User: The target is an AlpA family phage regulatory protein from Pseudomonadaceae.

Target sequence: MKQKKPANPPAPLLFTMAEVMELLKYKSRQAVYDLLRRDETFPRPRRTPTGYLVWLSAEVFAWVSALPVAEFTGADAIEAHALRELEAAR

Starting nanobody, numbered sequentially along the chain: QVQLAESGGGLVQAGGSLRLSCAASGRISSFDAMGWFRQAPGKERDFVAGIIISKGYTYYADSVKGRFTITRDNYKNTLYLQMDSLKPEDTAVYYCKGIRIGDGGIVLYAVWGQGTLVTVSS

The predicted pose of the binder on its target:
């Protein structure tokens, strides 16, 4: 069976706050504001005429794609190791 | 763990086409994003194309826009890169990558394939 699936939908040029939160799995708008404050490498948003914050979606994707795999130390490392072992064990 | 294996590389003349495949040993939906990267001799590994798995949104490096197309097949758990209008500067080892994003935007794990060589002769 060699049927090619439908083409991927075009990416929106801009992400809203909700779309950034969805990709990054943030639970609150405050978490995105905190990220903007603490990490100068995270893309800066633009403001629409109606006041909403928007991001160039390609910049957000590039940023996520460049992130290193998380490293955990101390208590965090113990918890992260347990989580990865559980996922690996199926 | 899901593993990734690329195939479809080879020698092709400039202006030609090639399709790369990246077969996953499990479901590609276990990743939040997947993509293709390439590394030419003596160069750093560069982003080529990527996709957000849940939404199907695709992204391309400027150098390949209009010539390369990334697609996926959830049934076959395979990611593809269709490469058209190939140029000698596209010569590189091409790598497939998948990432899982956890809460707070951290990358929980990343998986790379072994790479497949594409050589474009002039």
């Amino acid at each position: 069976m060699k049927q090619k699936k439908p083409a991927n939908p075009p990416a929106p040029l801009l992400f809203t706050m909700a779309e950034v939160m969805e990709l990054l799995k943030y639970k609150s708008r405050q978490a995105v504001y905190d990220l903007l404050r603490r990490d100068e490498t995270f893309p800066r948003p633009r403001r629409t005429p109606t006041g909403y914050l928007v991001w160039l979606s390609a910049e957000v994707f590039a940023w996520v794609s460049a992130l290193p795999v998380a490293e955990f130390t101390g208590a965090d490392a113990i918890e992260a190791h347990a989580l990865r072992e559980l996922e690996a064990a199926r | 763990q899901v593993q990734l294996a690329e195939s479809g590389g080879g020698l092709v003349q400039a202006g030609g086409s090639l399709r790369l495949s990246c077969a996953a040993s499990g479901r590609i939906s276990s990743f939040d994003a997947m993509g293709w990267f390439r590394q030419a001799p003596g160069k750093e590994r560069d982003f080529v194309a990527g996709i957000i798995i849940s939404k199907g949104y695709t992204y391309y490096a400027d150098s390949v826009k209009g010539r390369f197309t990334i697609t996926r097949d959830n049934y076959k758990n395979t990611l593809y890169l269709q490469m058209d209008s190939l140029k000698p500067e596209d010569t590189a080892v091409y790598y497939c990558k998948g990432i899982r994003i956890g809460d707070g935007g951290i990358v929980l794990y990343a998986v790379w394939g072994q790479g497949t060589l594409v050589t474009v002769s002039s």

Reply: Every structure and outcome here is computed, with a prediction model's interface score judging each mutant in place of an assay.

User: What does Y59E/G105W do? In the binder's CDR2, Y59 rests on target A11, S57, A58 and F61, while G105 in CDR3 makes a backbone hydrogen bond with target L24.

Reply: The modelled interface deteriorates sharply, and the mutant cannot be placed reliably. A charge on a largely nonpolar patch could be responsible, as could a bulky ring where the backbones meet.

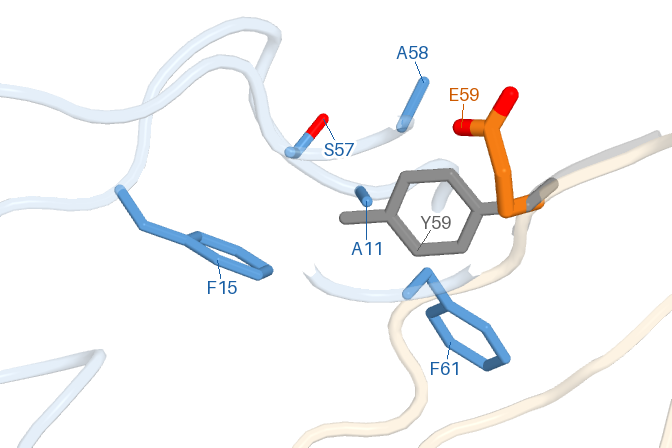
Y59E near target A11, F15, S57, A58 and F61, with the old side chain gray, the new one orange and target residues blue. Throughout, dashed lines are the polar contacts of just the one model drawn; the text counts only contacts that most of the models share.

User: And D32L/D103A? D32 in CDR1 forms a salt bridge with target K25, and D103 in CDR3 only grazes target L24, K25 and K27.

Reply: This is far inferior to the start by the score, with no dependable pose. Both edits remove negative charge near target lysines. The salt bridge seems the likelier loss, though the pair cannot be separated.

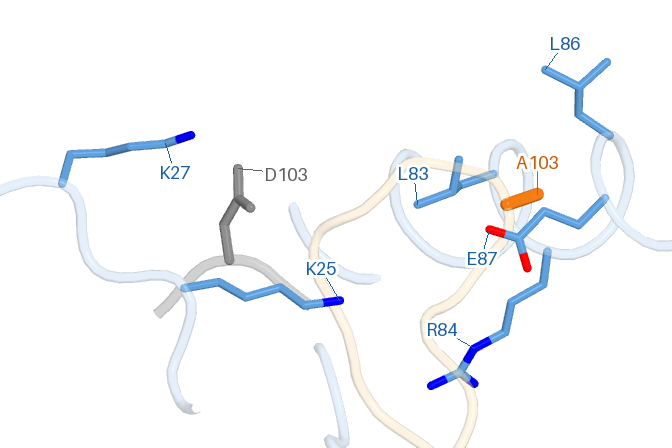
D103A overlaid on the starting pose, with target K25, K27, L83, R84, L86 and E87.

User: What about T58N/I101D? T58 in CDR2 touches target N8. I101 in CDR3 lies against target V64 and hydrogen-bonds to K25 through its backbone.

Reply: It is predicted to impair binding severely, and no trustworthy pose emerges. Putting a carboxylate against nonpolar V64 is probably costly, although T58N may contribute.

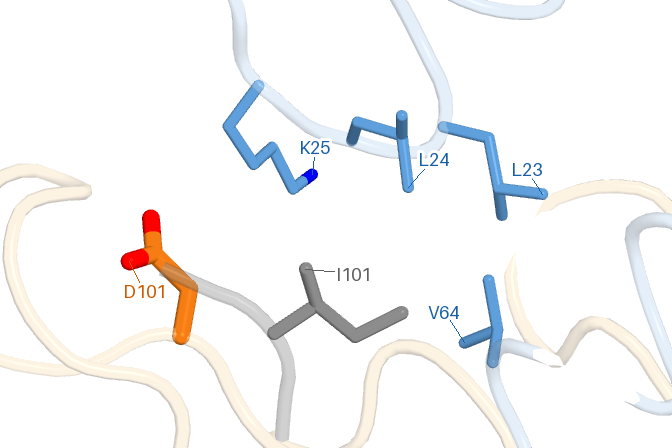
I101D beside target L23, L24, K25 and V64.

User: How does A33I fare? This CDR1 alanine sits against target F61.

Reply: The modelled interface improves, making this the running best. I33 keeps F61 and reaches target V64, while binder I52 picks up target L23 and binder I99 picks up S65. The larger hydrophobic side chain probably fills space that alanine leaves empty.

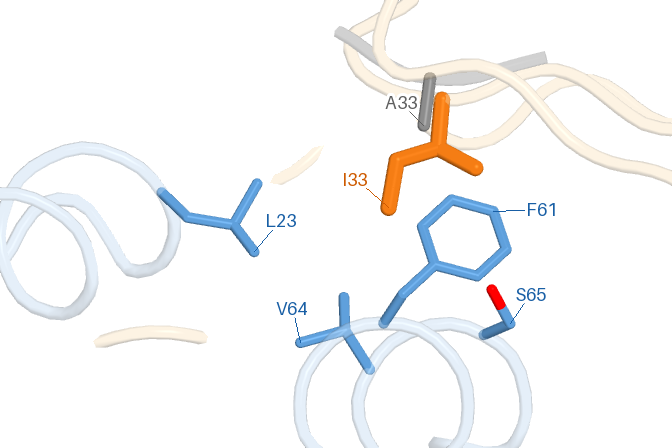
A33I with target L23, F61, V64 and S65.

User: With A33I in place, what does Y57I/I101Q do? Y57 in CDR2 covers target P9, A11, P12 and F15, and I101's side chain meets target L24 and V64.

Reply: Predicted binding diminishes greatly. I57 retains only A11. Q101 hydrogen-bonds to the target's L23 backbone and leans on K25, but leaves L24 and V64. Both positions give up nonpolar contact, which the new bond apparently cannot repay.

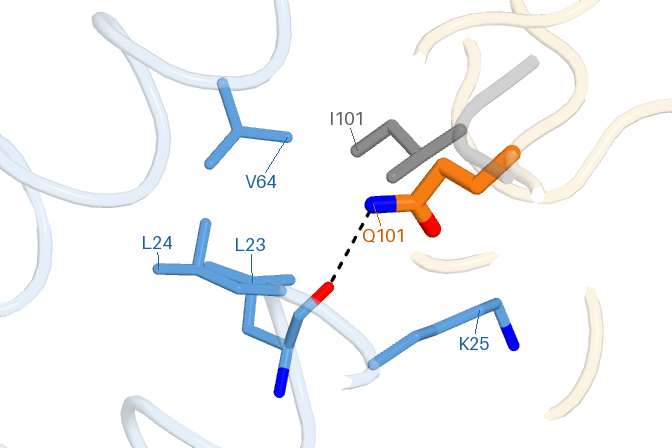
I101Q near target L23, L24, K25 and V64.

User: And Y57H/T58K? Y57 lies along that same proline-rich stretch, with T58 against target N8.

Reply: By the score, it is much inferior to the running best. H57 holds A11 and P12 but loses P9 and F15, while K58 still meets N8. The smaller, more polar ring may cover the prolines poorly, though the lysine could also matter.

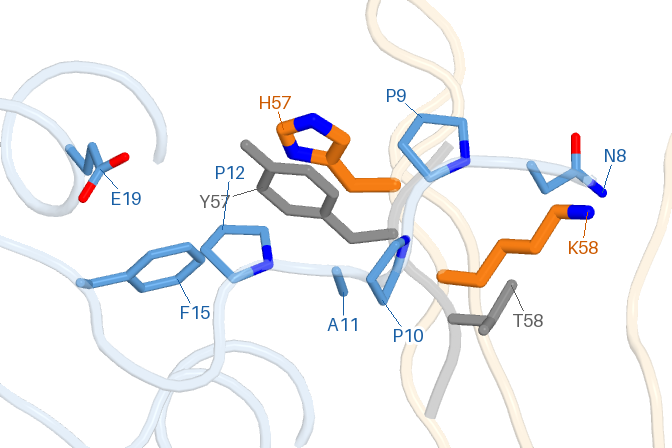
Y57H/T58K with target N8, P9, P10, A11, P12, F15 and E19.

User: What happens with I51F/I101D? I51 in CDR2 just brushes target N8 and F61, and I101 contacts target L24, K25 and V64.

Reply: The modelled interface deteriorates drastically, leaving the pose uncertain. Both mutants containing D101 behave this way, which suggests that aspartate suits this spot badly. Each has a partner edit, however, and F51 might crowd the binder's own fold.

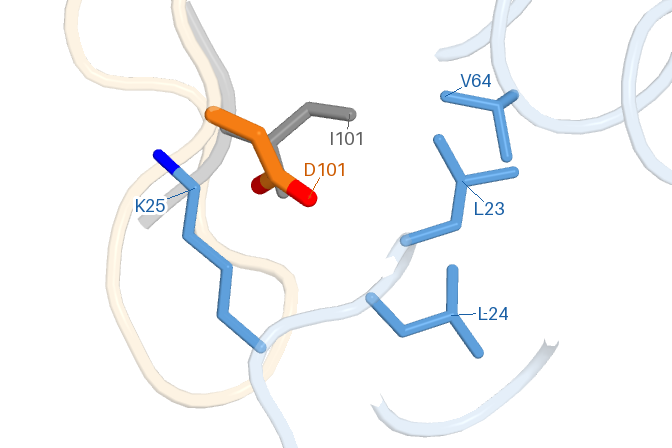
I101D among target L23, L24, K25 and V64.

User: How about I52S/D103S? I52 in CDR2 presses against target L23 and F61, whereas D103 is at the fringe of target L24, K25 and K27.

Reply: The pair is predicted to diminish binding. S52 loses L23 and hardly reaches F61, and S103 stays peripheral. Uncovering that hydrophobic patch is a plausible cause, although a negative charge is lost too.

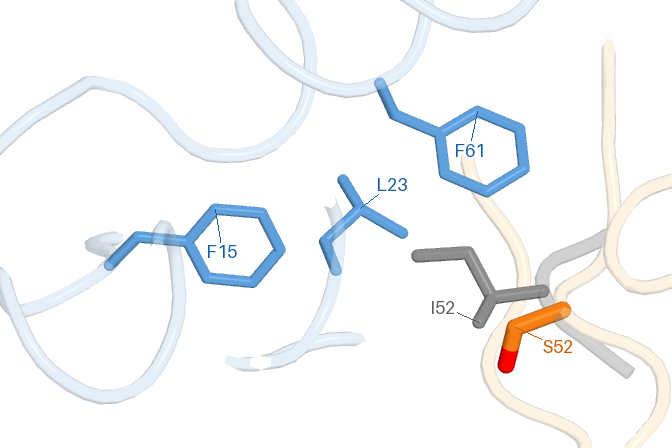
I52S facing target F15, L23 and F61.

User: What does I52W/I99L do? I52 contacts target L23 and F61, and I99 in CDR3 contacts target S65.

Reply: This mutant is superior by the score, so both edits join A33I in the running best. W52 spans target F15, E22, L23 and F61, while L99 keeps S65. Binder I33 also gains S65, and framework F37 gains S65 and A66. The broad indole ring plausibly covers the patch better, but the credit belongs to the pair.

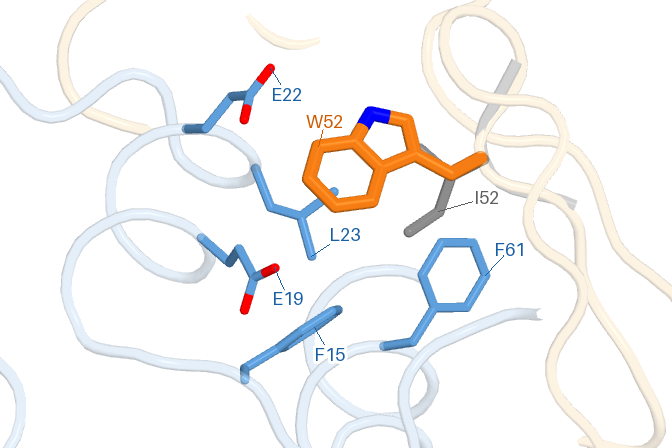
I52W with target F15, E19, E22, L23 and F61.

User: And D103Y/L108P, both in CDR3? D103 skims target K25 and K27. L108 rests on target L83 and E87, with a backbone hydrogen bond to R84.

Reply: The modelled interface deteriorates, and the pose shifts. Y103 lies against K25, while P108 leaves the helix carrying R84 and meets target V69. Proline restricts the backbone and lacks an amide hydrogen, so it may reshape this part of the loop.

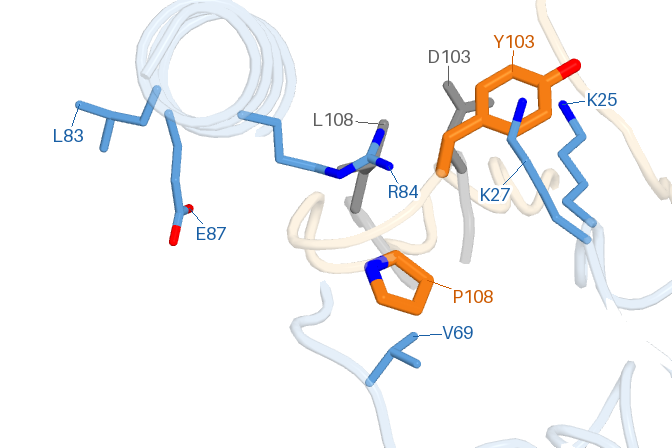
D103Y/L108P with target K25, K27, V69, L83, R84 and E87.

User: What about K55Y/Y109K? K55 in CDR2 forms a salt bridge with target E22, and Y109 in CDR3 lies against target E87.

Reply: It is predicted to impair binding heavily. Y55 hydrogen-bonds to E22 and touches L23, but the charge pairing is gone. K109 does not pair with E87 and only brushes target V69. Either loss could explain the drop.

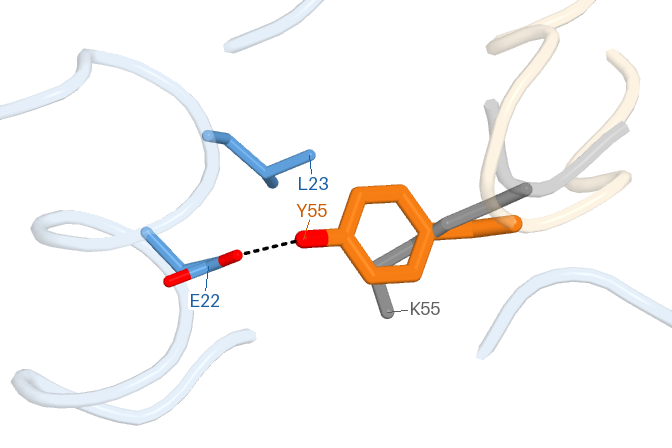
K55Y beside target E22 and L23.

User: What does D103Y do alone, given the aspartate's faint contact with target K25 and K27?

Reply: The score is essentially unchanged, and the edit is not kept. Y103 settles against K27 with no evident benefit. This points to L108P as the likely liability in the earlier pair.

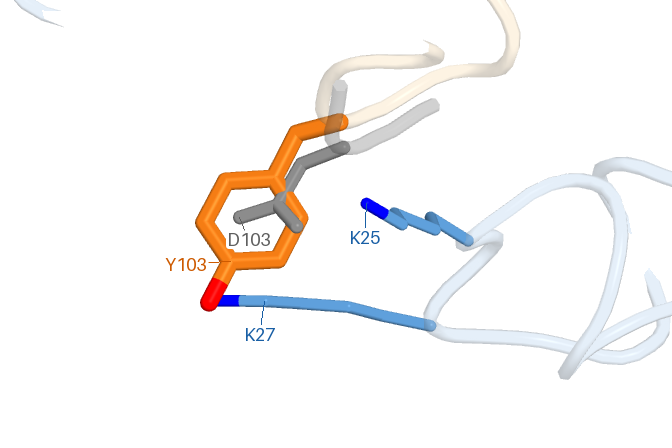
D103Y near target K25 and K27.

User: And I28L? This CDR1 residue has no stable contact with the target.

Reply: Predicted binding stays about the same, and the running best stands. L28 makes no lasting contact either, as might be expected of a conservative swap away from the interface.

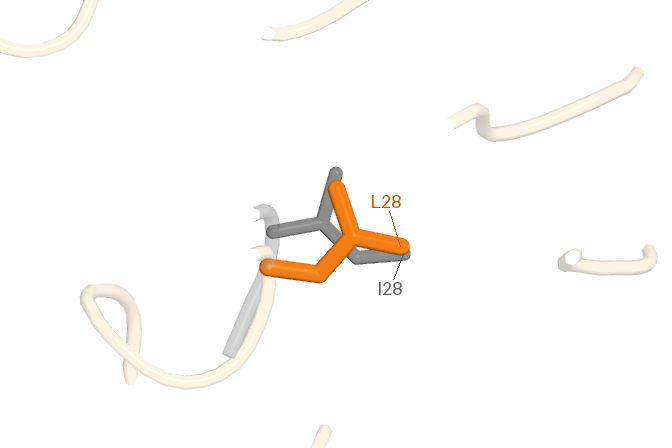
I28L, with no target residue close enough to be drawn.

User: How does W52S fare? The tryptophan covers target F15, E22, L23 and F61.

Reply: It is inferior by the score. S52 only grazes F61, and elsewhere binder I33 loses target L23 and binder Y59 loses A58. As a single edit, it shows that W52 matters in the model, probably by covering the patch and steadying neighbouring contacts.

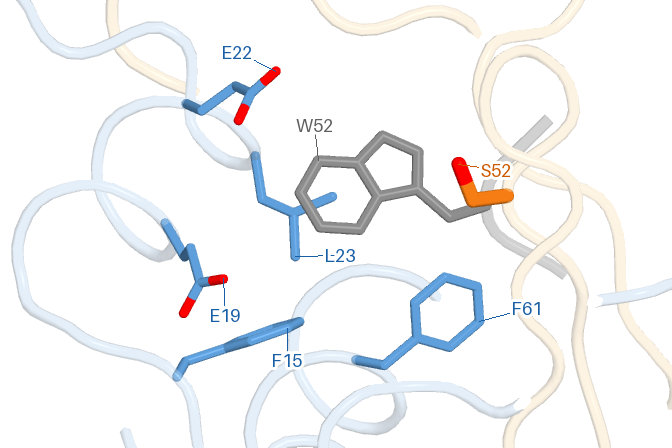
W52S with target F15, E19, E22, L23 and F61.

User: What about G104F? This CDR3 glycine hydrogen-bonds with target K25, backbone to backbone.

Reply: The modelled interface holds level, so the edit is not carried forward. F104 preserves the bond and adds contact with target K27. There seems to be room for a ring here, but little reward.

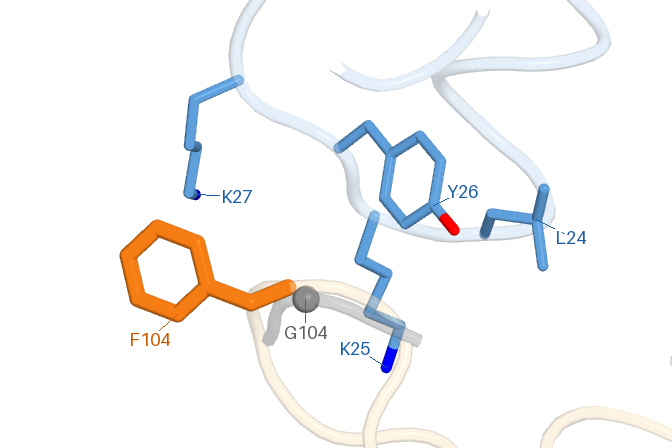
G104F alongside target L24, K25, Y26 and K27.

User: And I51V/G102F? I51 makes slight contact with target F61, as G102 in CDR3 does with target L24 and K25.

Reply: The mutant roughly ties with the running best, which stays. V51 remains marginal, F102 reaches target L83, and binder Y59 loses target A58. The contacts do not reveal whether the edits are neutral or cancel out.

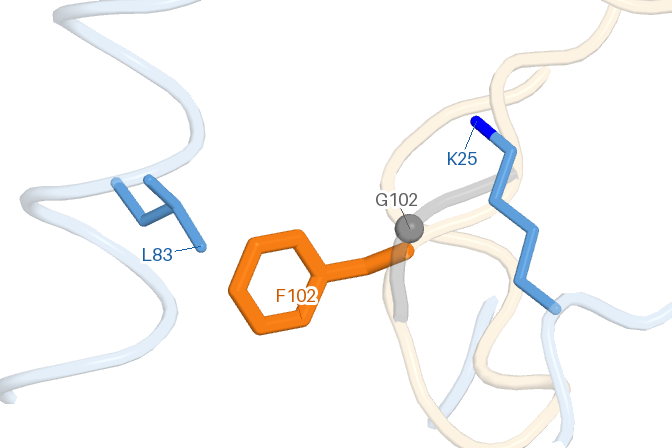
G102F near target K25 and L83.

User: What does I28T/W52T do? I28 has no steady partner, while W52 spans target F15, E22, L23 and F61.

Reply: Predicted binding diminishes steeply. T52 keeps only F61, and T28 comes faintly within reach of target E87 and R90. Binder I33 loses L23 and S65, and binder K97 loses its hydrogen bond to the target's L67 backbone. Shrinking residue 52 probably accounts for much of this, though T28 may add to it.

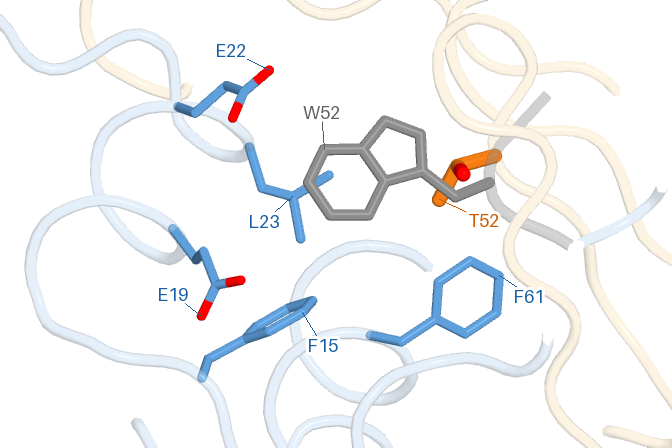
W52T facing target F15, E19, E22, L23 and F61.

User: How about W52S/L99Q? W52 covers that same patch, and L99 sits against target S65.

Reply: The modelled interface deteriorates greatly, more than with W52S alone. S52 again scarcely reaches F61. Q99 keeps S65 and adds a hydrogen bond to the target's V64 backbone, yet seems to deepen the loss, perhaps because burying its polar amide costs more than the bond returns.

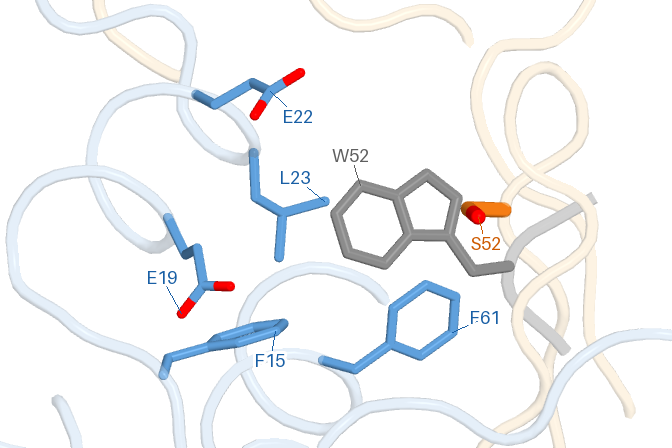
W52S near target F15, E19, E22, L23 and F61.

User: And T58I/Y59F? T58 now only brushes target A11, and Y59 rests on target A11, F15, S57, A58 and F61.

Reply: Together they are predicted to boost binding, and both enter the running best. I58 lies against target N8, binder G56 gains a backbone hydrogen bond to N8, and F59 keeps all the tyrosine's partners. Dropping the hydroxyls may suit this largely nonpolar surface, but neither edit is tested alone.

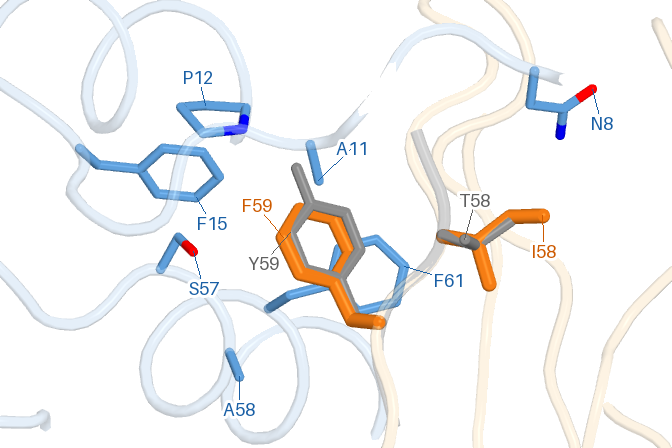
T58I/Y59F with target N8, A11, P12, F15, S57, A58 and F61.

User: Which design is best overall?

Reply: It is the one carrying A33I/I52W/T58I/Y59F/I99L, which is far superior to the start by the score and has a confidently predicted interface.

Its sequence: QVQLAESGGGLVQAGGSLRLSCAASGRISSFDIMGWFRQAPGKERDFVAGIWISKGYIFYADSVKGRFTITRDNYKNTLYLQMDSLKPEDTAVYYCKGLRIGDGGIVLYAVWGQGTLVTVSS

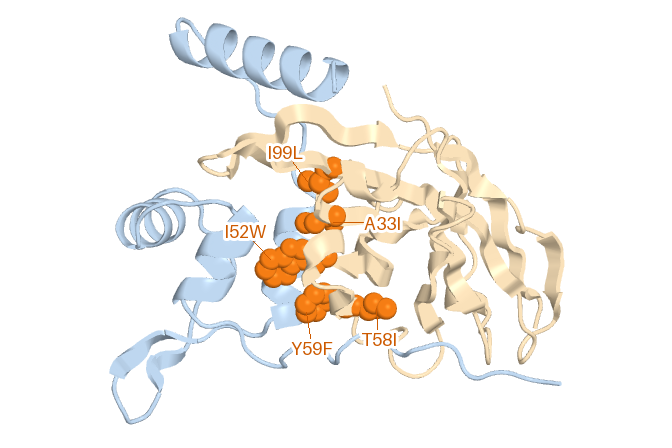
The whole final complex, target pale blue and binder pale orange, with side chains that differ from the start as orange spheres.

User: What does this target want from a binder?

Reply: The predictions favor hydrophobic coverage of target F15, L23, F61 and V64, using isoleucine at binder position 33, tryptophan at 52 and phenylalanine at 59. Single edits support the first two. Paired edits favor tyrosine at 57 along the target's prolines, and aliphatic residues at 58, 99 and 101.

Around that core, the best models keep the salt bridges from binder D32 to target K25 and binder K55 to target E22, plus CDR3 backbone bonds to target L24, K25, A70 and R84. Binder positions 28, 103 and 104 tolerate the single swaps tried, without gain.

The predictions disfavor small polar residues at 52 and, less certainly, proline at 108, glutamate at 59, glutamine at 99, and aspartate or glutamine at 101. In these mutants, trading nonpolar contact for an extra hydrogen bond does not appear to pay.